The target is a bacterial DUF2442 domain-containing protein.

Target sequence: MFLHVTDAKYIKDYTIWVEFNDMTSGNVDLSSELDDGVFKPLQDVDYFKNFKIRGHTLSWDSGADFAPEFLHEKARLTKSCT

Starting nanobody binder, numbered sequentially along its chain: QVQLVESGGGLVQAGGSLRLSCAASGRNFILGAMGWYRQAPGKQRELVAAISRGGETFYGDFVKGRFTISRGNAKNTVYLQMNSLSVEDTAVYYCAAIVRPLLGDSGDEFDPELYWGQGTQVTVSS

Backbone model:
Amino acid sequence: MFLHVTDAKYIKDYTIWVEFNDMTSGNVDLSSELDDGVFKPLQDVDYFKNFKIRGHTLSWDSGADFAPEFLHEKARLTKSCT
Amino acid sequence: QVQLVESGGGLVQAGGSLRLSCAASGRNFILGAMGWYRQAPGKQRELVAAISRGGETFYGDFVKGRFTISRGNAKNTVYLQMNSLSVEDTAVYYCAAIVRPLLGDSGDEFDPELYWGQGTQVTVSS
């Protein structure tokens, strides 16, 4: 079974909580990923909050999306923080 | 407060079957994914099976089609049907759930957290 996102919730700033099909979950801070291309519109927090789950991951109508594996690793690192 | 209570563990001969159950109890929460982990002595806790709130399932590679996870109609109960058990399946099995606590009538949510049951022993004899 391929890794994919099964649920997500906006938390604050540029942080989204993400849940995966393997029960991994955690807060993912995406603030450092918004400088280029299709990600630039996401610097507007109201636009950032308007994500969808498509293609098994977080995506936006601008065409921005993240690899599920990238989000998974960030969620794992946050989960280990206490 | 949310409590996860497992049942159905015990001793079984190799080749046999067991059905584990887990119920979440408490007030003012929404459950996300639920699942089962196991831990044998000297090993790290490992995912056995997970089921999302929408019913999508995921299995650890070692399951090899032998186990089936399912979720009750109210979505607060999860089951693990374990068939074709071998001695290598001997472990403590833990129910787990992602919990989203709710604050009163306002419906505000705290950050989701992973909760664990106390575990139930499964022992497979040859």

All structures and outcomes described here are computed predictions, not laboratory measurements.

## Round 1: I98V

What does I98V do to the binder's affinity for the target? It is predicted to leave it about the same. In CDR3, isoleucine rests against target W17, E19 and M23, whereas the shorter valine only grazes these and S25. The closer hydrophobic contact apparently contributes little, and the starting design remains the running best.

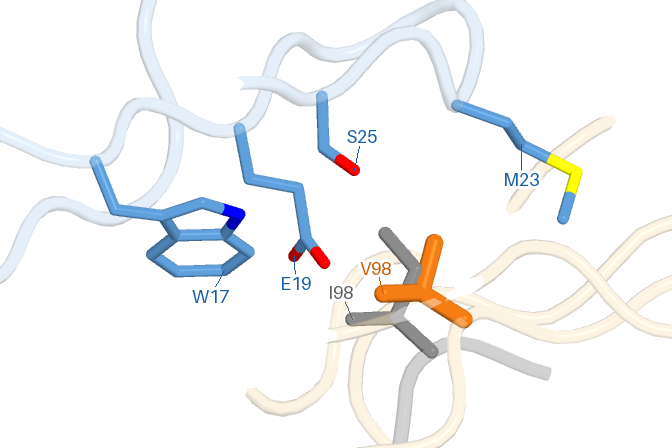
I98V beside target W17, E19, M23 and S25, with the old side chain gray, the new one orange and target residues blue. Each close-up shows one of several predicted models, with close polar atoms joined by dashes; the description keeps to bonds found in a majority of the models.

## Round 2: D111S

Is D111S worth making? Probably, yes: a gain in binding is predicted. The CDR3 aspartate lightly brushes target I11 and N27, while serine makes no lasting target contact at this stage. The contacts do not explain the gain, though removing an unpaired charge near the interface may help. D111S is carried forward.

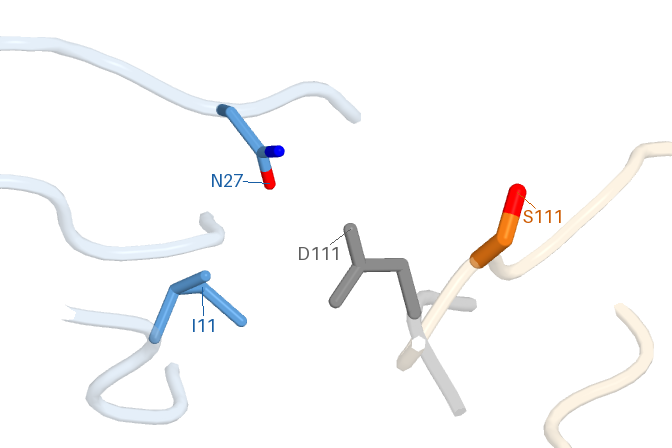
D111S with target I11 and N27.

## Round 3: M34V

What is M34V likely to do to binding? Likely nothing, according to the prediction. Methionine and valine at this CDR1 position both just skim target M23, so there seems to be little contact to lose. The binder keeps M34.

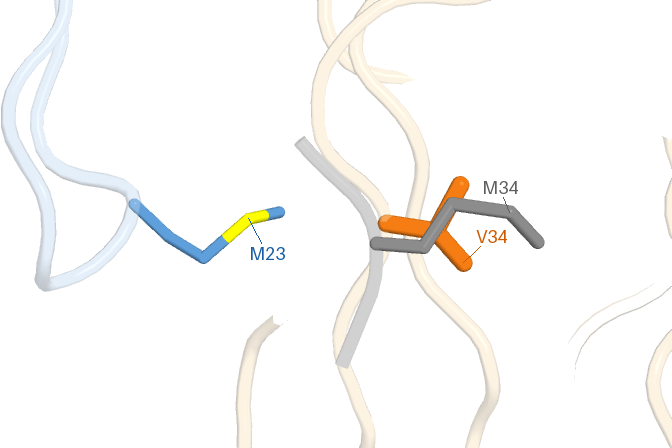
M34V with target M23.

## Round 4: F58W

Say we engineer F58W into the binder: gain, loss or no real change in binding? No real change is predicted. In CDR2, phenylalanine lies against target N21 and D22, and tryptophan also reaches target M1. Either aromatic ring seems to cover this loop surface adequately, and F58 stays.

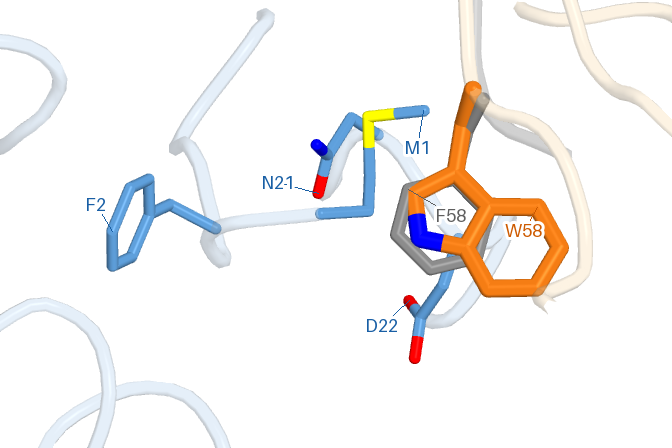
F58W with target M1, F2, N21 and D22.

## Round 5: A97G

With A97G, does the binder become more or less sticky toward the target? Neither: it is modelled as about equally sticky. This CDR3 residue has only glancing contact with target M23, with or without its methyl group, which suggests the methyl matters little. The mutation is not kept.

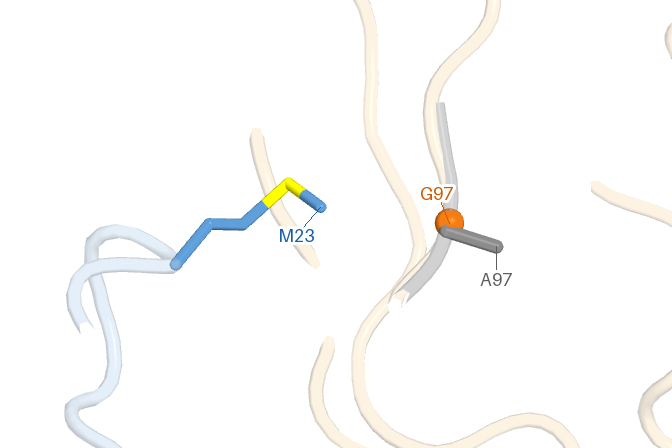
A97G with target M23.

## Round 6: I98R

True or false: the I98R variant binds less tightly than the running best? False; it is predicted to bind more tightly. Isoleucine simply leans on target E19 and M23. Arginine forms a salt bridge with E19 and hydrogen bonds to the target's M23 backbone and S25. Elsewhere, binder D105 gains a salt bridge with target K9, while binder A33 loses its backbone hydrogen bond to E19.

Since valine changes little here, this site appears to reward a long, positive hydrogen-bond donor more than hydrophobic bulk. I98R joins D111S in the running best.

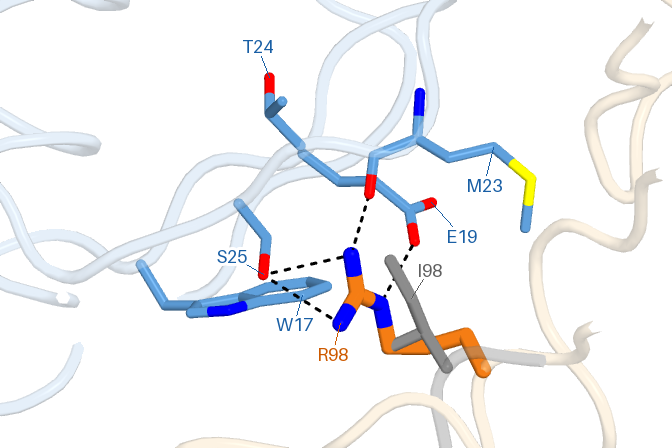
I98R with target W17, E19, M23, T24 and S25.

## Round 7: G35I

What does G35I do to affinity? It reduces predicted affinity. Glycine in CDR1 scarcely reaches target M23, but isoleucine presses against it. Binder Y37 loses its contact with M23, binder L47 shifts from target D22 to M23, and binder D108 leaves target K12. The added bulk probably crowds a site that already fits the methionine, so G35 stays.

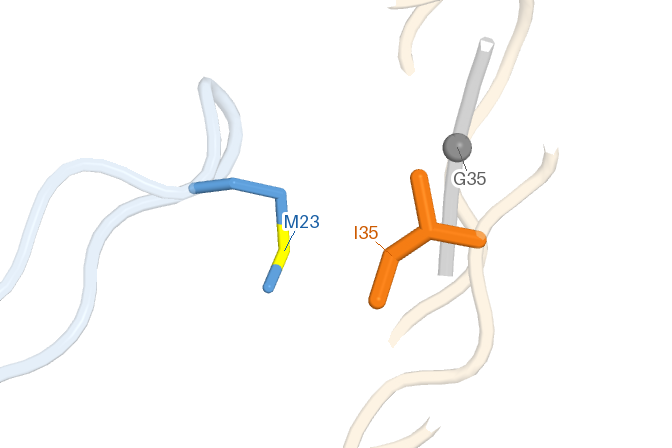
G35I with target M23.

## Round 8: M34G

Would M34G be worthwhile? Not for binding, where no change is expected. Glycine has the same faint contact with target M23 as methionine does. Together with M34V, this suggests that the side chain contributes little to the interface, though it could still matter for folding. M34 is retained.

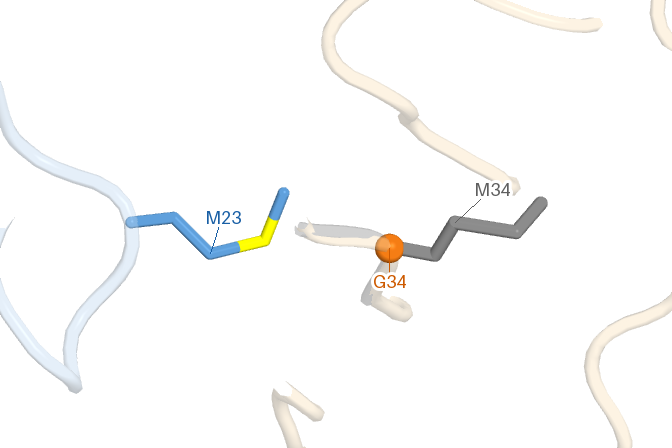
M34G with target M23.

## Round 9: R100K

How is R100K likely to affect binding? Hardly at all, by prediction. In CDR3, lysine preserves arginine's salt bridge with target D7 and adds contact with target W17. The shared positive charge may be what counts, although no neutral replacement tests that idea. The running best keeps R100.

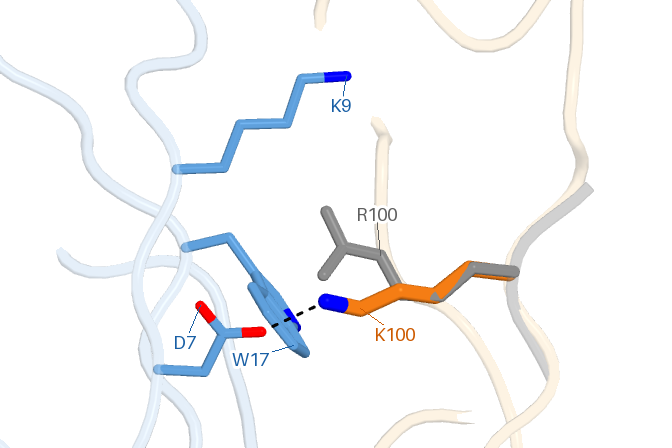
R100K with target D7, K9 and W17.

## Round 10: F110Y

Suppose the binder carries F110Y: does binding rise, fall or hold steady? It is computed to hold steady. Both rings at this CDR3 position sit against target K9, I11 and W17. Tyrosine's hydroxyl appears to add nothing useful, and the mutation is set aside.

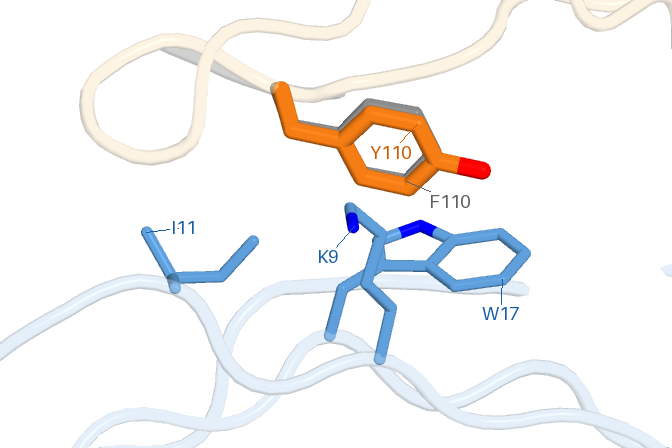
F110Y with target K9, I11 and W17.

## Round 11: E56A

Does E56A make the binder more or less sticky? Less sticky, the prediction says. The CDR2 glutamate both lies against target H4 and hydrogen bonds to it, whereas alanine has no persistent target contact. A methyl group offers neither the reach nor the acceptor atoms, which plausibly explains the loss. E56 stays.

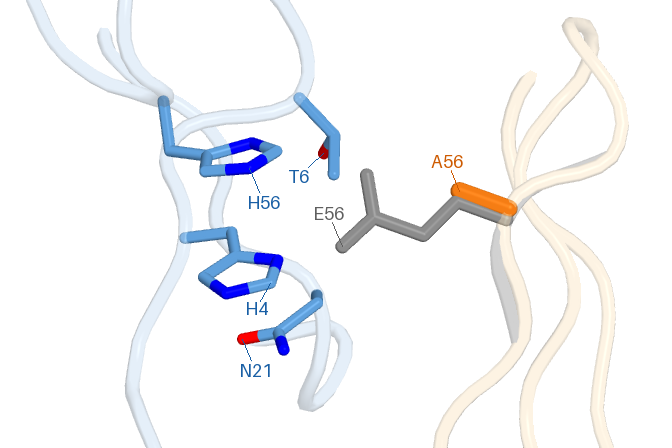
E56A with target H4, T6, N21 and H56.

## Round 12: Y59N

True or false: the Y59N variant binds less tightly than the running best? False; predicted binding is roughly equal. Tyrosine in CDR2 only brushes target M1, and asparagine gives up even that. This marginal contact seems dispensable, but with nothing gained, Y59 remains.

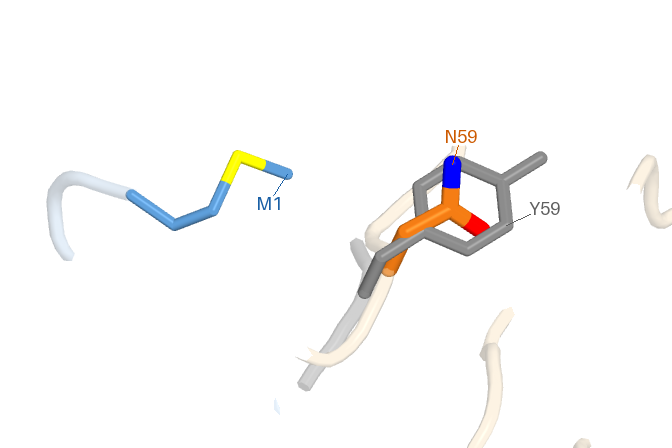
Y59N with target M1.

## Round 13: L114K

What happens to affinity with L114K? It is predicted to drop. Neither residue at this CDR3 position does more than graze target M23, and the changes lie elsewhere. The salt bridges from binder R98 to target E19 and from binder D105 to target K9 disappear, while binder E56 and Y59 gain contact with target T6 and M1, respectively. An extra positive charge may unsettle the loop and R98 with it. L114 is kept.

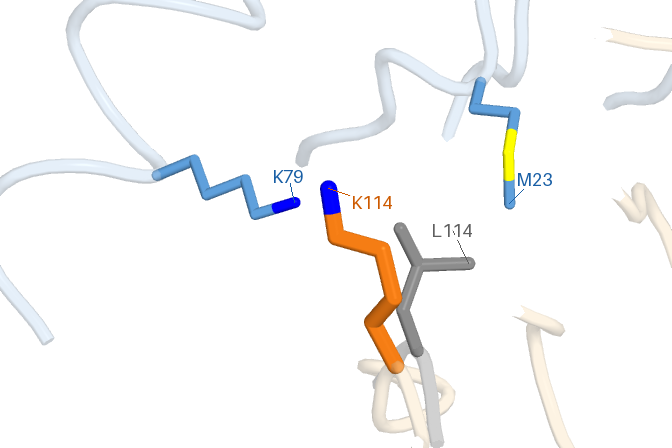
L114K with target M23 and K79.

## Round 14: A33P

Is A33P worth adopting? Probably not; binding is predicted to fall. Alanine in CDR1 nestles against target M23, and proline extends that contact to target E19. Binder A50 and Y59 gain contact with target D22 and M1, respectively, and binder T57 gains a backbone hydrogen bond to target N21.

However, binder R98 and D105 lose their salt bridges to target E19 and K9. The rigid ring may intrude where R98 meets E19, at a cost the new contacts do not repay. A33 stays.

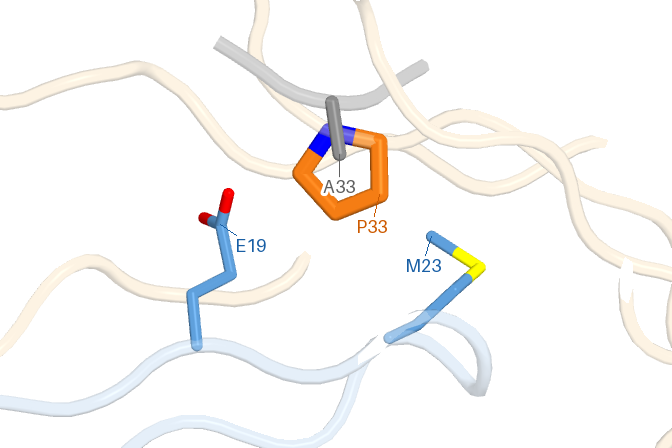
A33P with target E19 and M23.

## Round 15: P112L

What is P112L likely to do to binding? It is expected to diminish it. Leucine, like the CDR3 proline, rests on target W17, and binder F110 and L114 gain contact with target D7 and M23, respectively. Yet binder D105 loses its salt bridge to target K9, and binder S52 and D108 part from target T6 and K12. Proline's restricted backbone may help hold the loop in shape, and P112 is retained.

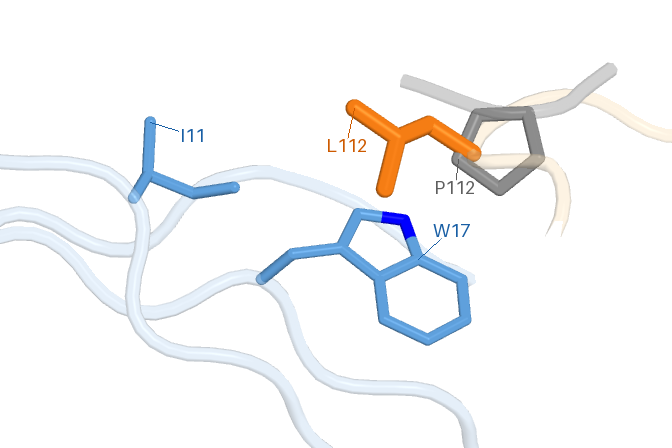
P112L with target I11 and W17.

## Round 16: F110L

Say we introduce F110L: gain, loss or no real change in binding? A gain is predicted. Phenylalanine lies across target K9, I11 and W17, while leucine trades that packing for a backbone hydrogen bond to K9. Binder D108 leaves target K12 and forms a salt bridge with K9, and binder E109 settles against target I11 and K12. Binder Y37 loses contact with target M23.

Since tyrosine behaves like phenylalanine, removing the ring may be what lets CDR3 bring its backbone and acidic residues closer to this strand. F110L is carried forward.

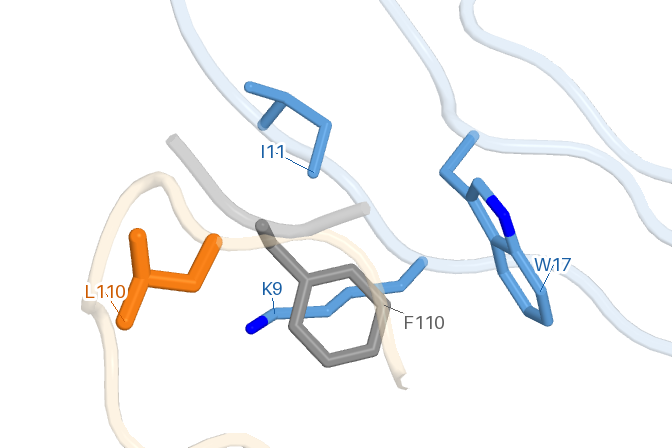
F110L with target K9, I11 and W17.

## Round 17: T57V

With T57V, does the binder's stickiness change? No, it is predicted to stay much the same. Threonine and the similarly shaped valine both make only slight contact with target M1, so this CDR2 hydroxyl seems unimportant to the interface. T57 remains.

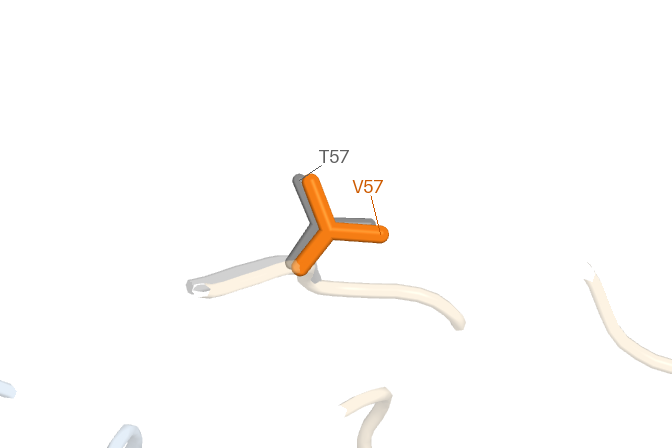
T57V, with no target residue close enough to be drawn.

## Round 18: P112I

True or false: the P112I variant binds less tightly than the running best? True; it is predicted to bind far less tightly. Proline sits against target K9 and W17, but isoleucine keeps only W17. Target K9 also loses its contact with binder D105, its salt bridge with binder D108 and its backbone hydrogen bond with binder L110. As with P112L, hydrophobic contact apparently cannot replace proline's shaping of the loop. P112 stays.

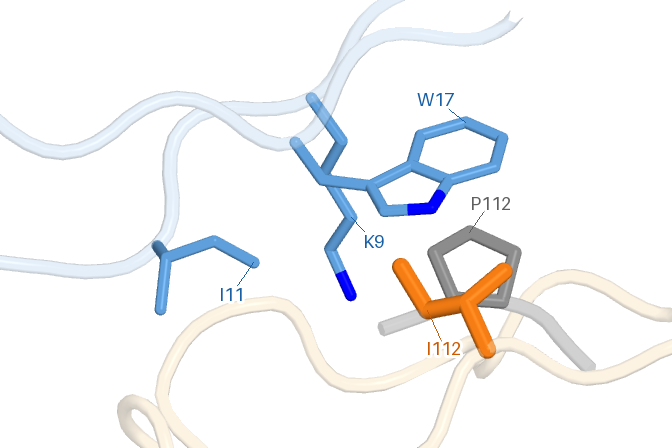
P112I with target K9, I11 and W17.

## What this target wants

The best design carries I98R/F110L/D111S. It is predicted to bind far better than the starting design, with moderate confidence in the modelled interface.

Final sequence: QVQLVESGGGLVQAGGSLRLSCAASGRNFILGAMGWYRQAPGKQRELVAAISRGGETFYGDFVKGRFTISRGNAKNTVYLQMNSLSVEDTAVYYCAARVRPLLGDSGDELSPELYWGQGTQVTVSS

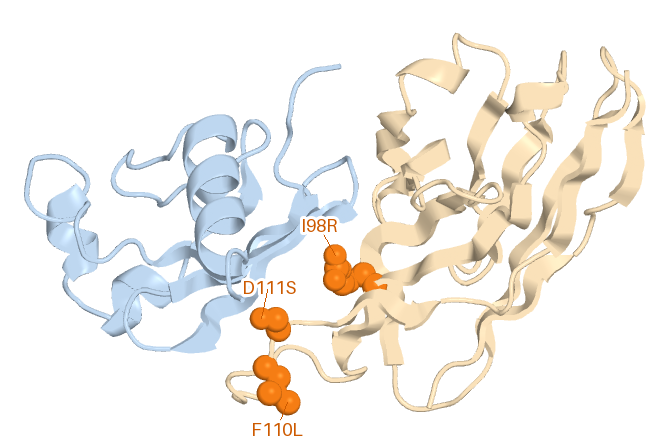
The final complex, with the target pale blue, the binder pale orange and the side chains of I98R/F110L/D111S as orange spheres.

The predictions favor a CDR3 that complements the charges on the target's strands: arginine at binder position 98 for target E19, M23 and S25, arginine or lysine at 100 for target D7, and acidic residues near target K9. They prefer leucine to the aromatics tried at 110, and proline at 112. At 111 they prefer serine to aspartate, and in the final model that serine touches target W17 and hydrogen bonds to target N27.

Outside CDR3, they favor small residues at binder positions 33 and 35 around target M23 and glutamate at 56 for target H4. Phenylalanine and tryptophan serve about equally at 58, against target M1, N21 and D22. The mutations tried at binder positions 34, 57, 59 and 97 make little difference.

The predictions argue against crowding target M23, trimming binder E56 to alanine, placing lysine at 114 or replacing P112. Added contact tends not to pay when it disrupts the binder's salt bridges to target E19 and K9.